Q: The target is a bacterial protein containing an opioid growth factor receptor (OGFr) conserved domain, possibly just one domain of it: MATSSRILDFLSGAGTDGSGRRIEEIQAWDDRRLEAVHDYIQWLFPLPEASGFNPDAPILTGTDIATLKHDPGLQEALRRSWRRMLAFYRLEAIAAPGAPVAALDAASVVRAHWMRPGDHNMLRISRILRCLALAGLGHEATLTLAALERVYAAPGGAQAIGARSLGFWRQAAGPDHPGIP

The starting design is a 73-residue minibinder: EEEEEELEEEEEELEKEMEKAYKRFERELAAVDPSSSSPESQRRFWQIYMKFEDENENIMEKMHKVEEKMEEQ

Folding the sequences together gives this model.
């Protein structure tokens, strides 16, 4: 590409988000800060849909998406963000290449602070899954969904997540899945 | 003391704003068939979903700032 957008500059580490932060700073935040701050996730995992609510949120163009699909450096930046958020959600066991989903301690995830009906992290996870799928990281989206389905099946998981959230996650992660309940 | 009362009132207003945002999301989503494979229906679904996610994040950021000020009191 002869030029890049501001969101791609941010993802590459060459630019800053709307609050003047670089991607590496956010990737280094501890769990408390990732939970408490609410203006970064749109920059870490941008999407093409205009929100209509937040005019400062970055929006991926079709050209941006094409660039992401074919730029290993940008994809690796997204993977670093993905791995950080997996750790935040207690899903880090699936991050290593070849790691089986069965290695995940699903009971530990069910006990996490975010495992509550209606928790805002259910929405963030949909964003993460959709961004990964659009950016050519469908394998990572599939692994993440498989891990979440394992958590859902564990004792207490379905109560905490709810069928609606699981349906949205399934739709976000990849191919069209009709029948969101 | 007056500052603390103002912060508690702001927190209550933000909680009401969150409830209103959730009710709007439910109403808008009810008008969309999430099982439809049409590109237009999928685009509308994601616009509704992402609008709510952004609104939710914005309200929570404001709540975070109120909580920080209350801890300083």
């Amino acid at each position: 590409m002869a030029t890049s957008s501001r969101i791609l500059d941010f993802l590459s580490g060459a630019g800053t988000d709307g609050s003047g932060r670089r991607i590496e700073e956010i990737q280094a935040w501890d769990d408390r800060r990732l939970e408490a701050v609410h203006d970064y996730i749109q920059w870490l995992f941008p999407l093409p849909e205009a929100s209509g609510f937040n005019p400062d949120a970055p929006i991926l163009t079709g050209t941006d998406i094409a660039t992401l699909k074919h730029d290993p450096g940008l994809q690796e930046a997204l993977r670093r963000s993905w791995r950080r958020m997996l750790a935040f959600y207690r899903l880090e066991a699936i991050a290593a290449p070849g790691a089986p989903v069965a290695a995940l301690d699903a009971a530990s995830v069910v006990r996490a602070h975010w495992m509550r009906p209606g928790d805002h992290n259910m929405l963030r996870i949909s964003r993460i899954l959709r961004c990964l799928a659009l950016a050519g990281l469908g394998h990572e989206a599939t692994l993440t969904l498989a891990a979440l389905e394992r958590v859902y099946a564990a004792p207490g998981g379905a109560q905490a997540i709810g069928a609606r959230s699981l349906g949205f996650w399934r739709q976000a992660a990849g191919p069209d899945h009709p029948g969101i309940p | 003391e007056e500052e603390e009362e103002e912060l508690e009132e702001e927190e209550e207003e933000l909680e009401k704003e969150m409830e209103k945002a959730y009710k709007r999301f439910e109403r808008e989503l009810a008008a969309v068939d999430p099982s439809s494979s049409s590109p237009e229906s999928q685009r509308r679904f994601w616009q509704i979903y992402m609008k709510f996610e952004d609104e939710n994040e914005n309200i929570m950021e404001k709540m975070h700032k109120v909580e920080e000020k209350m801890e300083e009191q």

How does it sit?

A: All structures and binding outcomes here come from prediction, not measurement. The binder docks mainly through its second helix. Its Phe45, Trp46 and Tyr49 cover a patch including target Leu123, Phe168 and Gln171, while acidic residues farther along pair with target Arg124 and Arg127. From the first helix, Glu26 reaches target Arg164.

Q: Each trial mutates the parent, the best binder so far, and the contact partners I name are the target's. What about glutamate 53 to histidine with aspartate 54 to glutamate? Both original residues form salt bridges with Arg127.

A: The pair outperforms the start in silico and becomes the parent. Binder His53 hydrogen-bonds to target Arg127 and lies against Leu123 and Arg124. Binder Glu54 keeps its salt bridge and reaches target Phe53. Broader packing may help, though neither mutation can be credited alone.

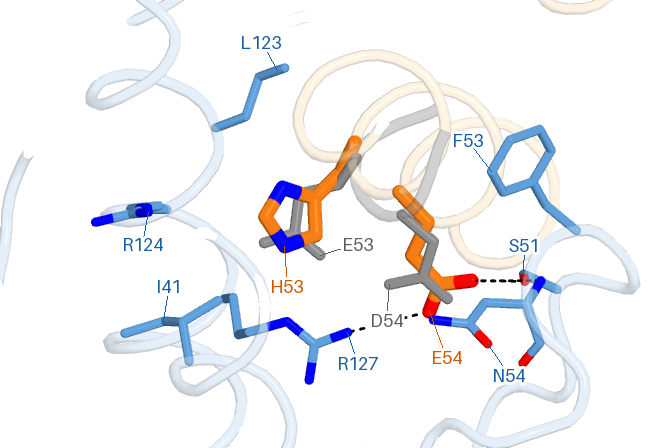
Binder His53 and Glu54 near target Arg124 and Arg127, with old side chains gray, new ones orange and target residues blue. Throughout, dashed lines are the polar contacts of just the one model drawn; the text follows the consensus of the predictions, so the two can differ.

Q: Arginine 24 to lysine and methionine 50 to phenylalanine? Arg24 has no lasting contact; Met50 touches Leu47 and Arg127.

A: They are predicted to be tolerated, with no real change, so the parent stays. The ring adds contacts with target Ser126 and Arg130, apparently without benefit.

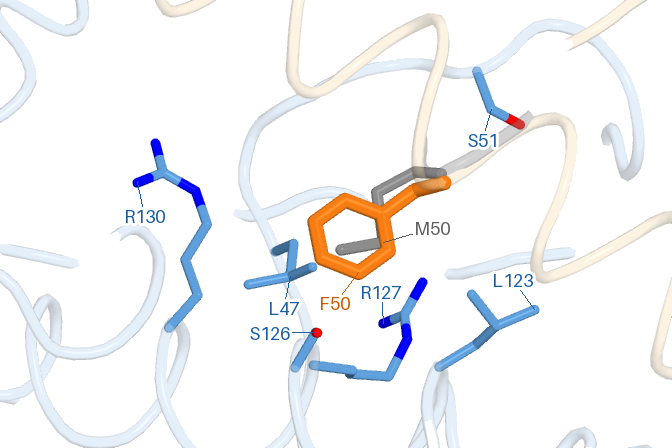
Methionine 50 to phenylalanine, near target Leu47 and Arg130.

Q: Serine 38 to glycine, lysine 51 to arginine and glutamate 55 to aspartate? Loop residue Ser38 has no regular partner, Lys51 meets Ser51, and Glu55 meets Phe53.

A: The predicted effect is strongly negative. Binder Arg51 loses hold of target Ser51, and binder Phe45 and Trp46 slip off target Gln171. The aromatic patch may be disturbed, but the responsible mutation is unclear.

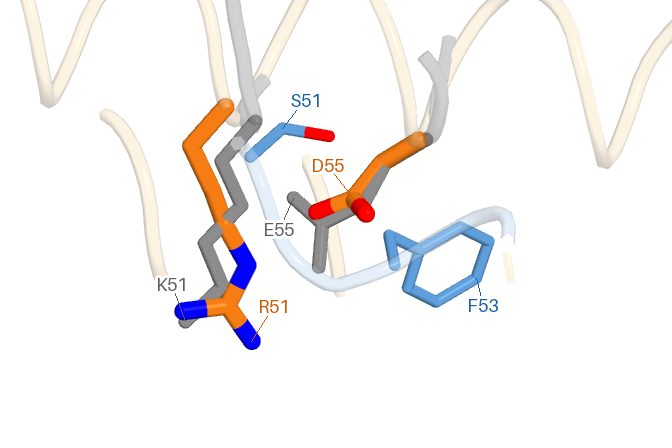
Binder Arg51 and Asp55 beside target Ser51 and Phe53.

Q: Serine 37 to glycine, tryptophan 46 to phenylalanine and glutamate 55 to lysine? Ser37 grazes Pro178, Trp46 contacts Glu49, Arg130, Gln171 and Ala172, and Glu55 touches Phe53.

A: This is computed to be highly unfavorable. Binder Phe46 and Lys55 keep the same partners, but hydrogen bonds to target Ser126 and Ser51 disappear. The smaller ring may fill its site less well, or the charge reversal or looser loop may hurt.

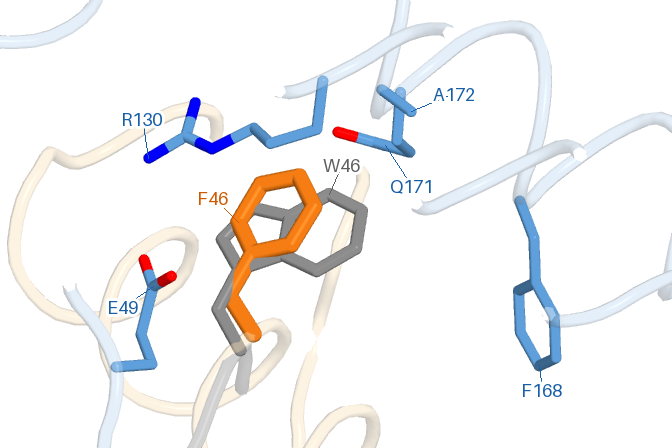
Tryptophan 46 to phenylalanine, among target Glu49, Arg130 and Gln171.

Q: Glutamine 42 to tryptophan, glutamate 57 to phenylalanine and glutamate 61 to alanine? Gln42 hydrogen-bonds to Gln171. Glu57 bonds to His38, His120 and Arg124, and Glu61 rests on His38.

A: Together they are predicted to be severely damaging. No reliable binding position emerges, so the new contacts cannot be read. Removing polar partners at both ends of the interface is a plausible cause.

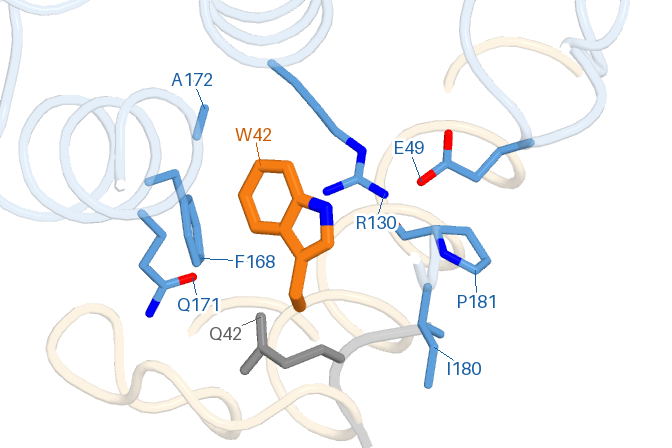
Glutamine 42 to tryptophan, shown with target Arg130 and Gln171.

Q: Glutamate 54 to serine, glutamate 55 to leucine and asparagine 56 to tyrosine? Glu54 bonds to Ser51 and Arg127, Glu55 touches Phe53, and Asn56 touches Leu123.

A: The variant underperforms badly in silico. Binder Leu55 keeps its partner and Tyr56 moves to target His120, but Ser54 cannot bridge to Arg127. The salt bridge to target Arg164 also goes, so lost charge pairing is a likely contributor.

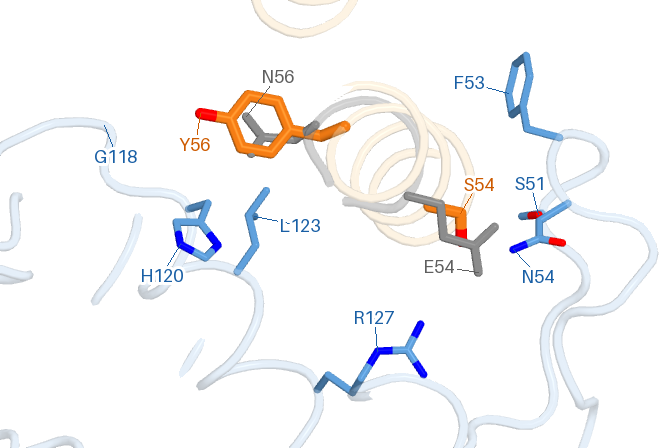
Binder Ser54 and Tyr56 with target Ser51, His120 and Arg127.

Q: Phenylalanine 45 to tyrosine and glutamate 57 to alanine? Phe45 lies against Phe168 and Gln171; Glu57 links His38, His120 and Arg124.

A: The computed result is very unfavorable. Binder Tyr45 retains both partners, whereas Ala57 only brushes target His38 and Gln42. Losing the carboxylate's salt bridge and hydrogen bonds seems the likelier cause.

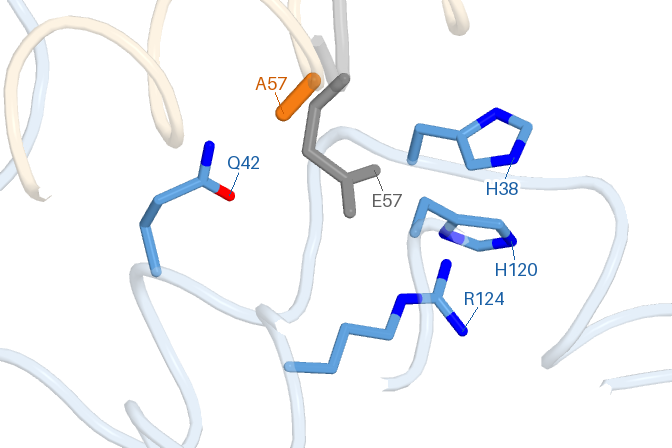
Glutamate 57 to alanine, facing target His38, His120 and Arg124.

Q: Glutamine 47 to arginine with methionine 50 to phenylalanine? Gln47 touches Glu49; Met50 touches Leu47 and Arg127.

A: The predicted effect is neutral, and the parent is kept. Binder Arg47 only skims target Glu49, forming no salt bridge despite the opposite charge. Phe50 again widens its contacts to no evident advantage.

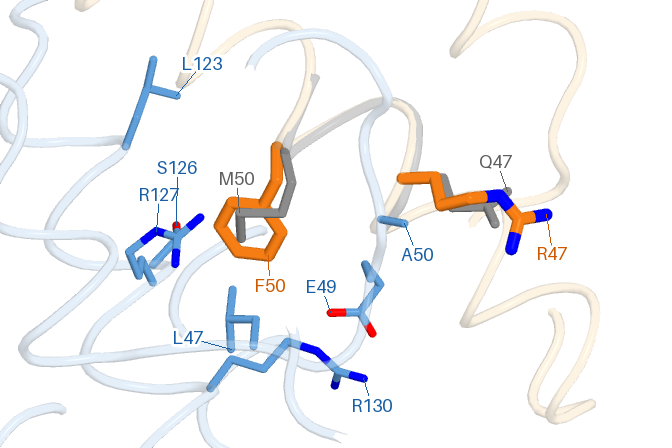
Binder Arg47 and Phe50 near target Leu47, Glu49 and Arg130.

Q: Arginine 43 to lysine, phenylalanine 45 to alanine and phenylalanine 52 to methionine? Arg43 has no stable contact, Phe45 covers Phe168 and Gln171, and Phe52 covers Leu123.

A: A large negative effect is predicted. The binder shifts, its Ala45 keeps only target Phe168, and its Met52 leaves Leu123. The two rings probably help seat the helix.

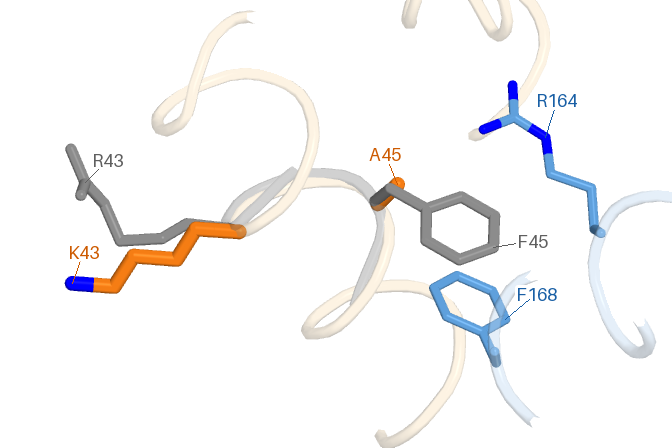
Binder Ala45 and Lys43 with target Arg164 and Phe168, the old binder laid onto the new pose.

Q: Glutamine 42 to arginine and glutamate 57 to threonine? Gln42 bonds to Gln171, and Glu57 to His38, His120 and Arg124.

A: These fall far below the parent in silico. The pose moves, binder Arg42 sits near the like-charged target Arg130, and Thr57 touches only His38. Both repulsion and a missing salt bridge could contribute.

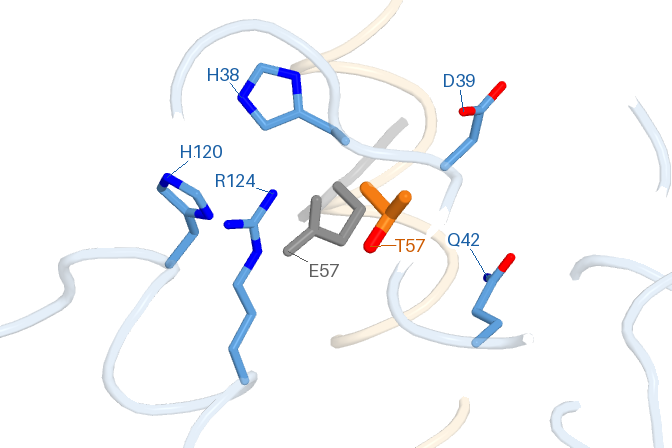
Glutamate 57 to threonine, near target His38 and Arg124.

Q: Serine 37 to glutamine with methionine 50 to phenylalanine? Ser37 grazes Pro178; Met50 meets Leu47 and Arg127.

A: Both are predicted to be tolerated, about level with the parent, which remains. Binder Gln37 stays peripheral, and Phe50 again reaches target Ser126 and Arg130. Extra contact at position 50 seems to matter little on this parent.

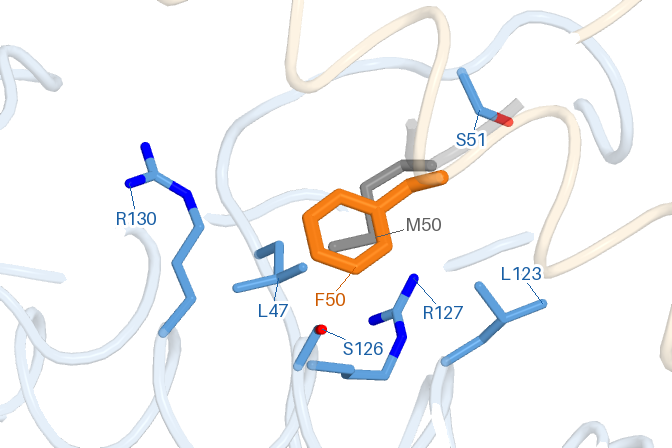
Methionine 50 to phenylalanine, beside target Ser126, Arg127 and Arg130.

Q: Lysine 51 to arginine and histidine 53 to tyrosine? Lys51 touches Ser51. His53 contacts Leu123 and Arg124 and hydrogen-bonds to Arg127.

A: The combination is predicted to be very damaging. Binder Tyr53 reaches target Ile41 but lacks the hydrogen bond, and binder Glu57 stops packing against target Arg124. The larger ring may crowd this polar site, although Arg51, now in two poor variants, is also suspect.

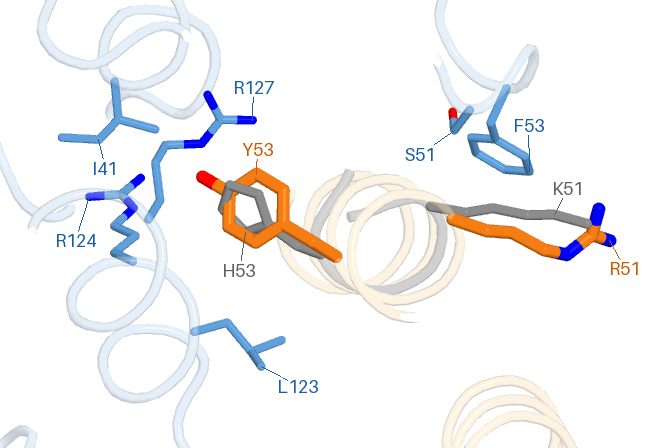
Binder Tyr53 and Arg51 with target Ile41, Ser51 and Arg127.

Q: Glutamate 26 to aspartate, proline 39 to valine and phenylalanine 45 to tyrosine? Glu26 pairs with Arg164, Pro39 touches Pro178, and Phe45 contacts Phe168 and Gln171.

A: This set is predicted to be advantageous and becomes the parent. Binder Asp26 keeps the salt bridge, Tyr45 keeps its partners, and Val39 makes only slight contact. Binder Phe25 and Leu29 now meet target Arg164, and the backbone of binder Pro34 bonds to target Gln171. The shorter acid may draw the first helix closer, though no mutation is isolated. Tyr45's presence here also suggests Ala57 caused the earlier drop.

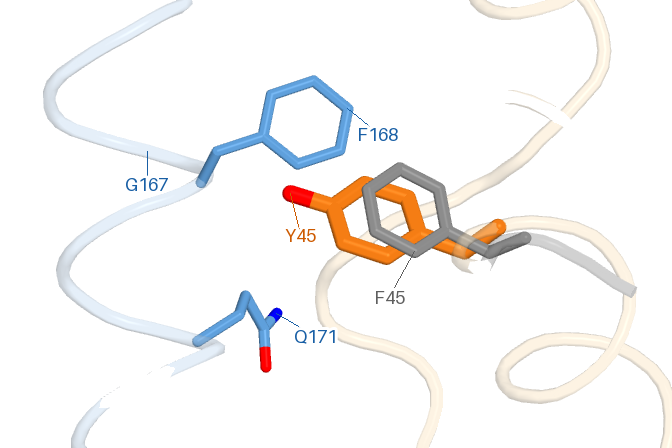
Phenylalanine 45 to tyrosine, against target Phe168 and Gln171.

Q: Glutamine 42 to isoleucine and glutamate 61 to glycine? Gln42 now rests on Pro178; Glu61 touches His38, near the like-charged Asp39.

A: The predicted effect is sharply negative. Binder Ile42 still meets target Pro178, but Gly61 scarcely reaches His38, and the new contacts of binder Phe25 and Pro34 vanish. Either mutation could be responsible.

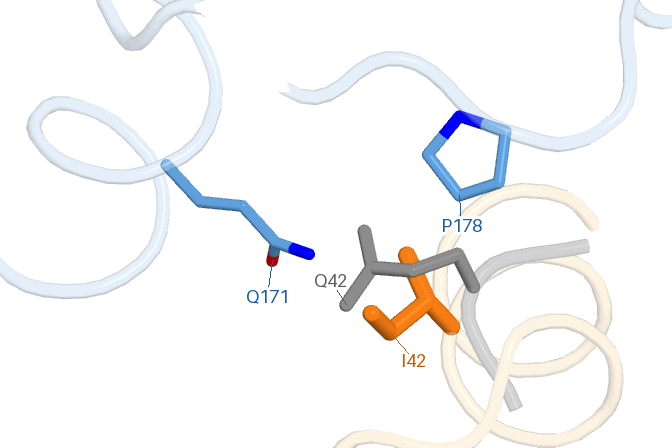
Glutamine 42 to isoleucine, near target Gln171 and Pro178.

Q: Glutamate 2 to methionine with glutamate 61 to glycine? Glu2 has no steady partner, while Glu61 lies against His38.

A: This greatly underperforms the parent in silico. Binder Met2 stays off the interface, which points to Gly61. Glycine gives up most contact with target His38 and may weaken the helix, apparently outweighing any relief from repulsion by Asp39.

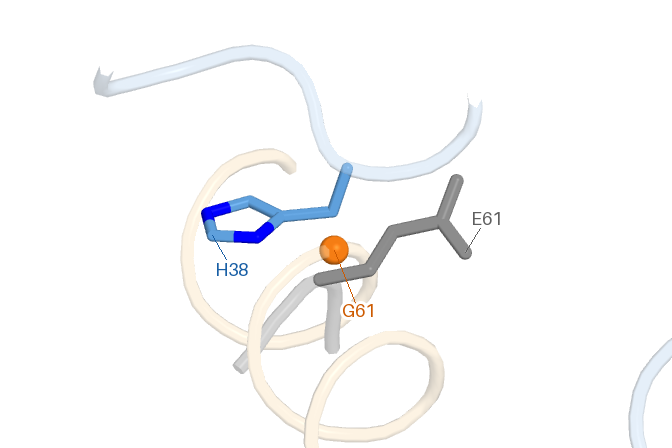
Glutamate 61 to glycine, opposite target His38.

Q: Methionine 50 to phenylalanine and lysine 51 to glycine? Met50 now contacts Leu47, Glu49 and Ser51, and Lys51 contacts Phe53.

A: The pair is computed to be unfavorable, though less drastically. Binder Phe50 turns toward target Arg127 and Arg130, Gly51 hardly touches Phe53, and packing on Arg164 is lost. Since Phe50 looks neutral on the previous parent, glycine within the helix is the likelier cause.

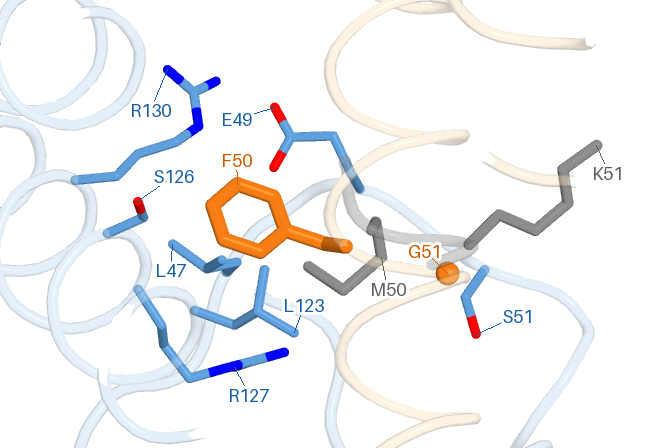
Binder Phe50 and Gly51 with target Leu47, Phe53 and Arg127.

Q: Glutamate 15 to arginine and glutamine 42 to isoleucine? Glu15 has no persistent contact; Gln42 touches Pro178.

A: The prediction is heavily unfavorable. The binder adopts a different pose, with its Ile42 on target Gly138 and Pro175. Isoleucine appears in two poor variants and may suit this position badly, but the contacts don't explain the move.

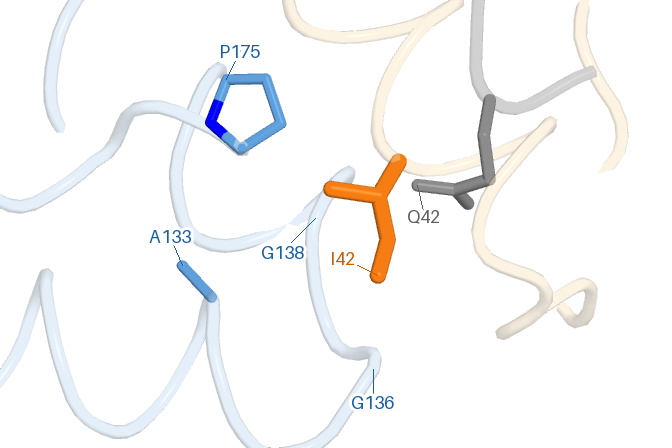
Glutamine 42 to isoleucine near target Gly138 and Pro175, the old binder laid onto the new pose.

Q: Which design is best overall?

A: The one carrying Asp26, Val39, Tyr45, His53 and Glu54. It far outperforms the start in silico, with a confidently predicted interface: EEEEEELEEEEEELEKEMEKAYKRFDRELAAVDPSSSSVESQRRYWQIYMKFHEENENIMEKMHKVEEKMEEQ

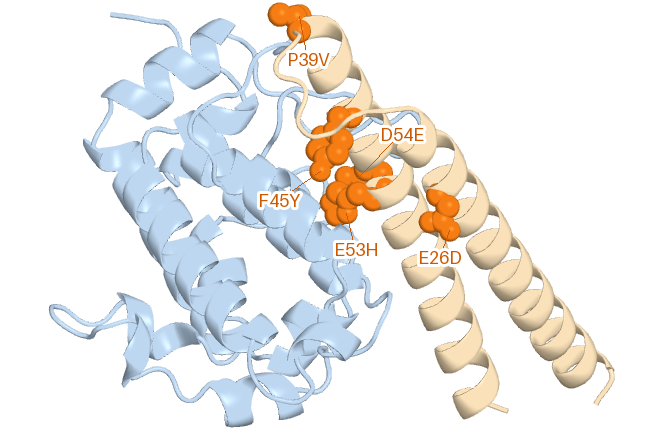
The final complex, target pale blue and binder pale orange, with side chains that differ from the start as orange spheres.

Q: What does this target want from a binder?

A: The predictions favor aromatic side chains at binder positions 45, 46, 49 and 52, covering the target surface around Leu123, Arg130, Phe168 and Gln171. They favor acids facing the target's arginines: binder Asp26 with Arg164, Glu54 with Arg127, and Glu57 with Arg124. Binder His53 adds a compact, hydrogen-bonding ring, and Glu61 supports the contact with target His38.

Positions 37, 47 and 50 appear more permissive. Although mutations always come in groups, the predictions argue against shrinking the aromatic residues, removing the acids at 54 and 57, replacing binder Gln42 or Lys51, and putting glycine into the binding helix.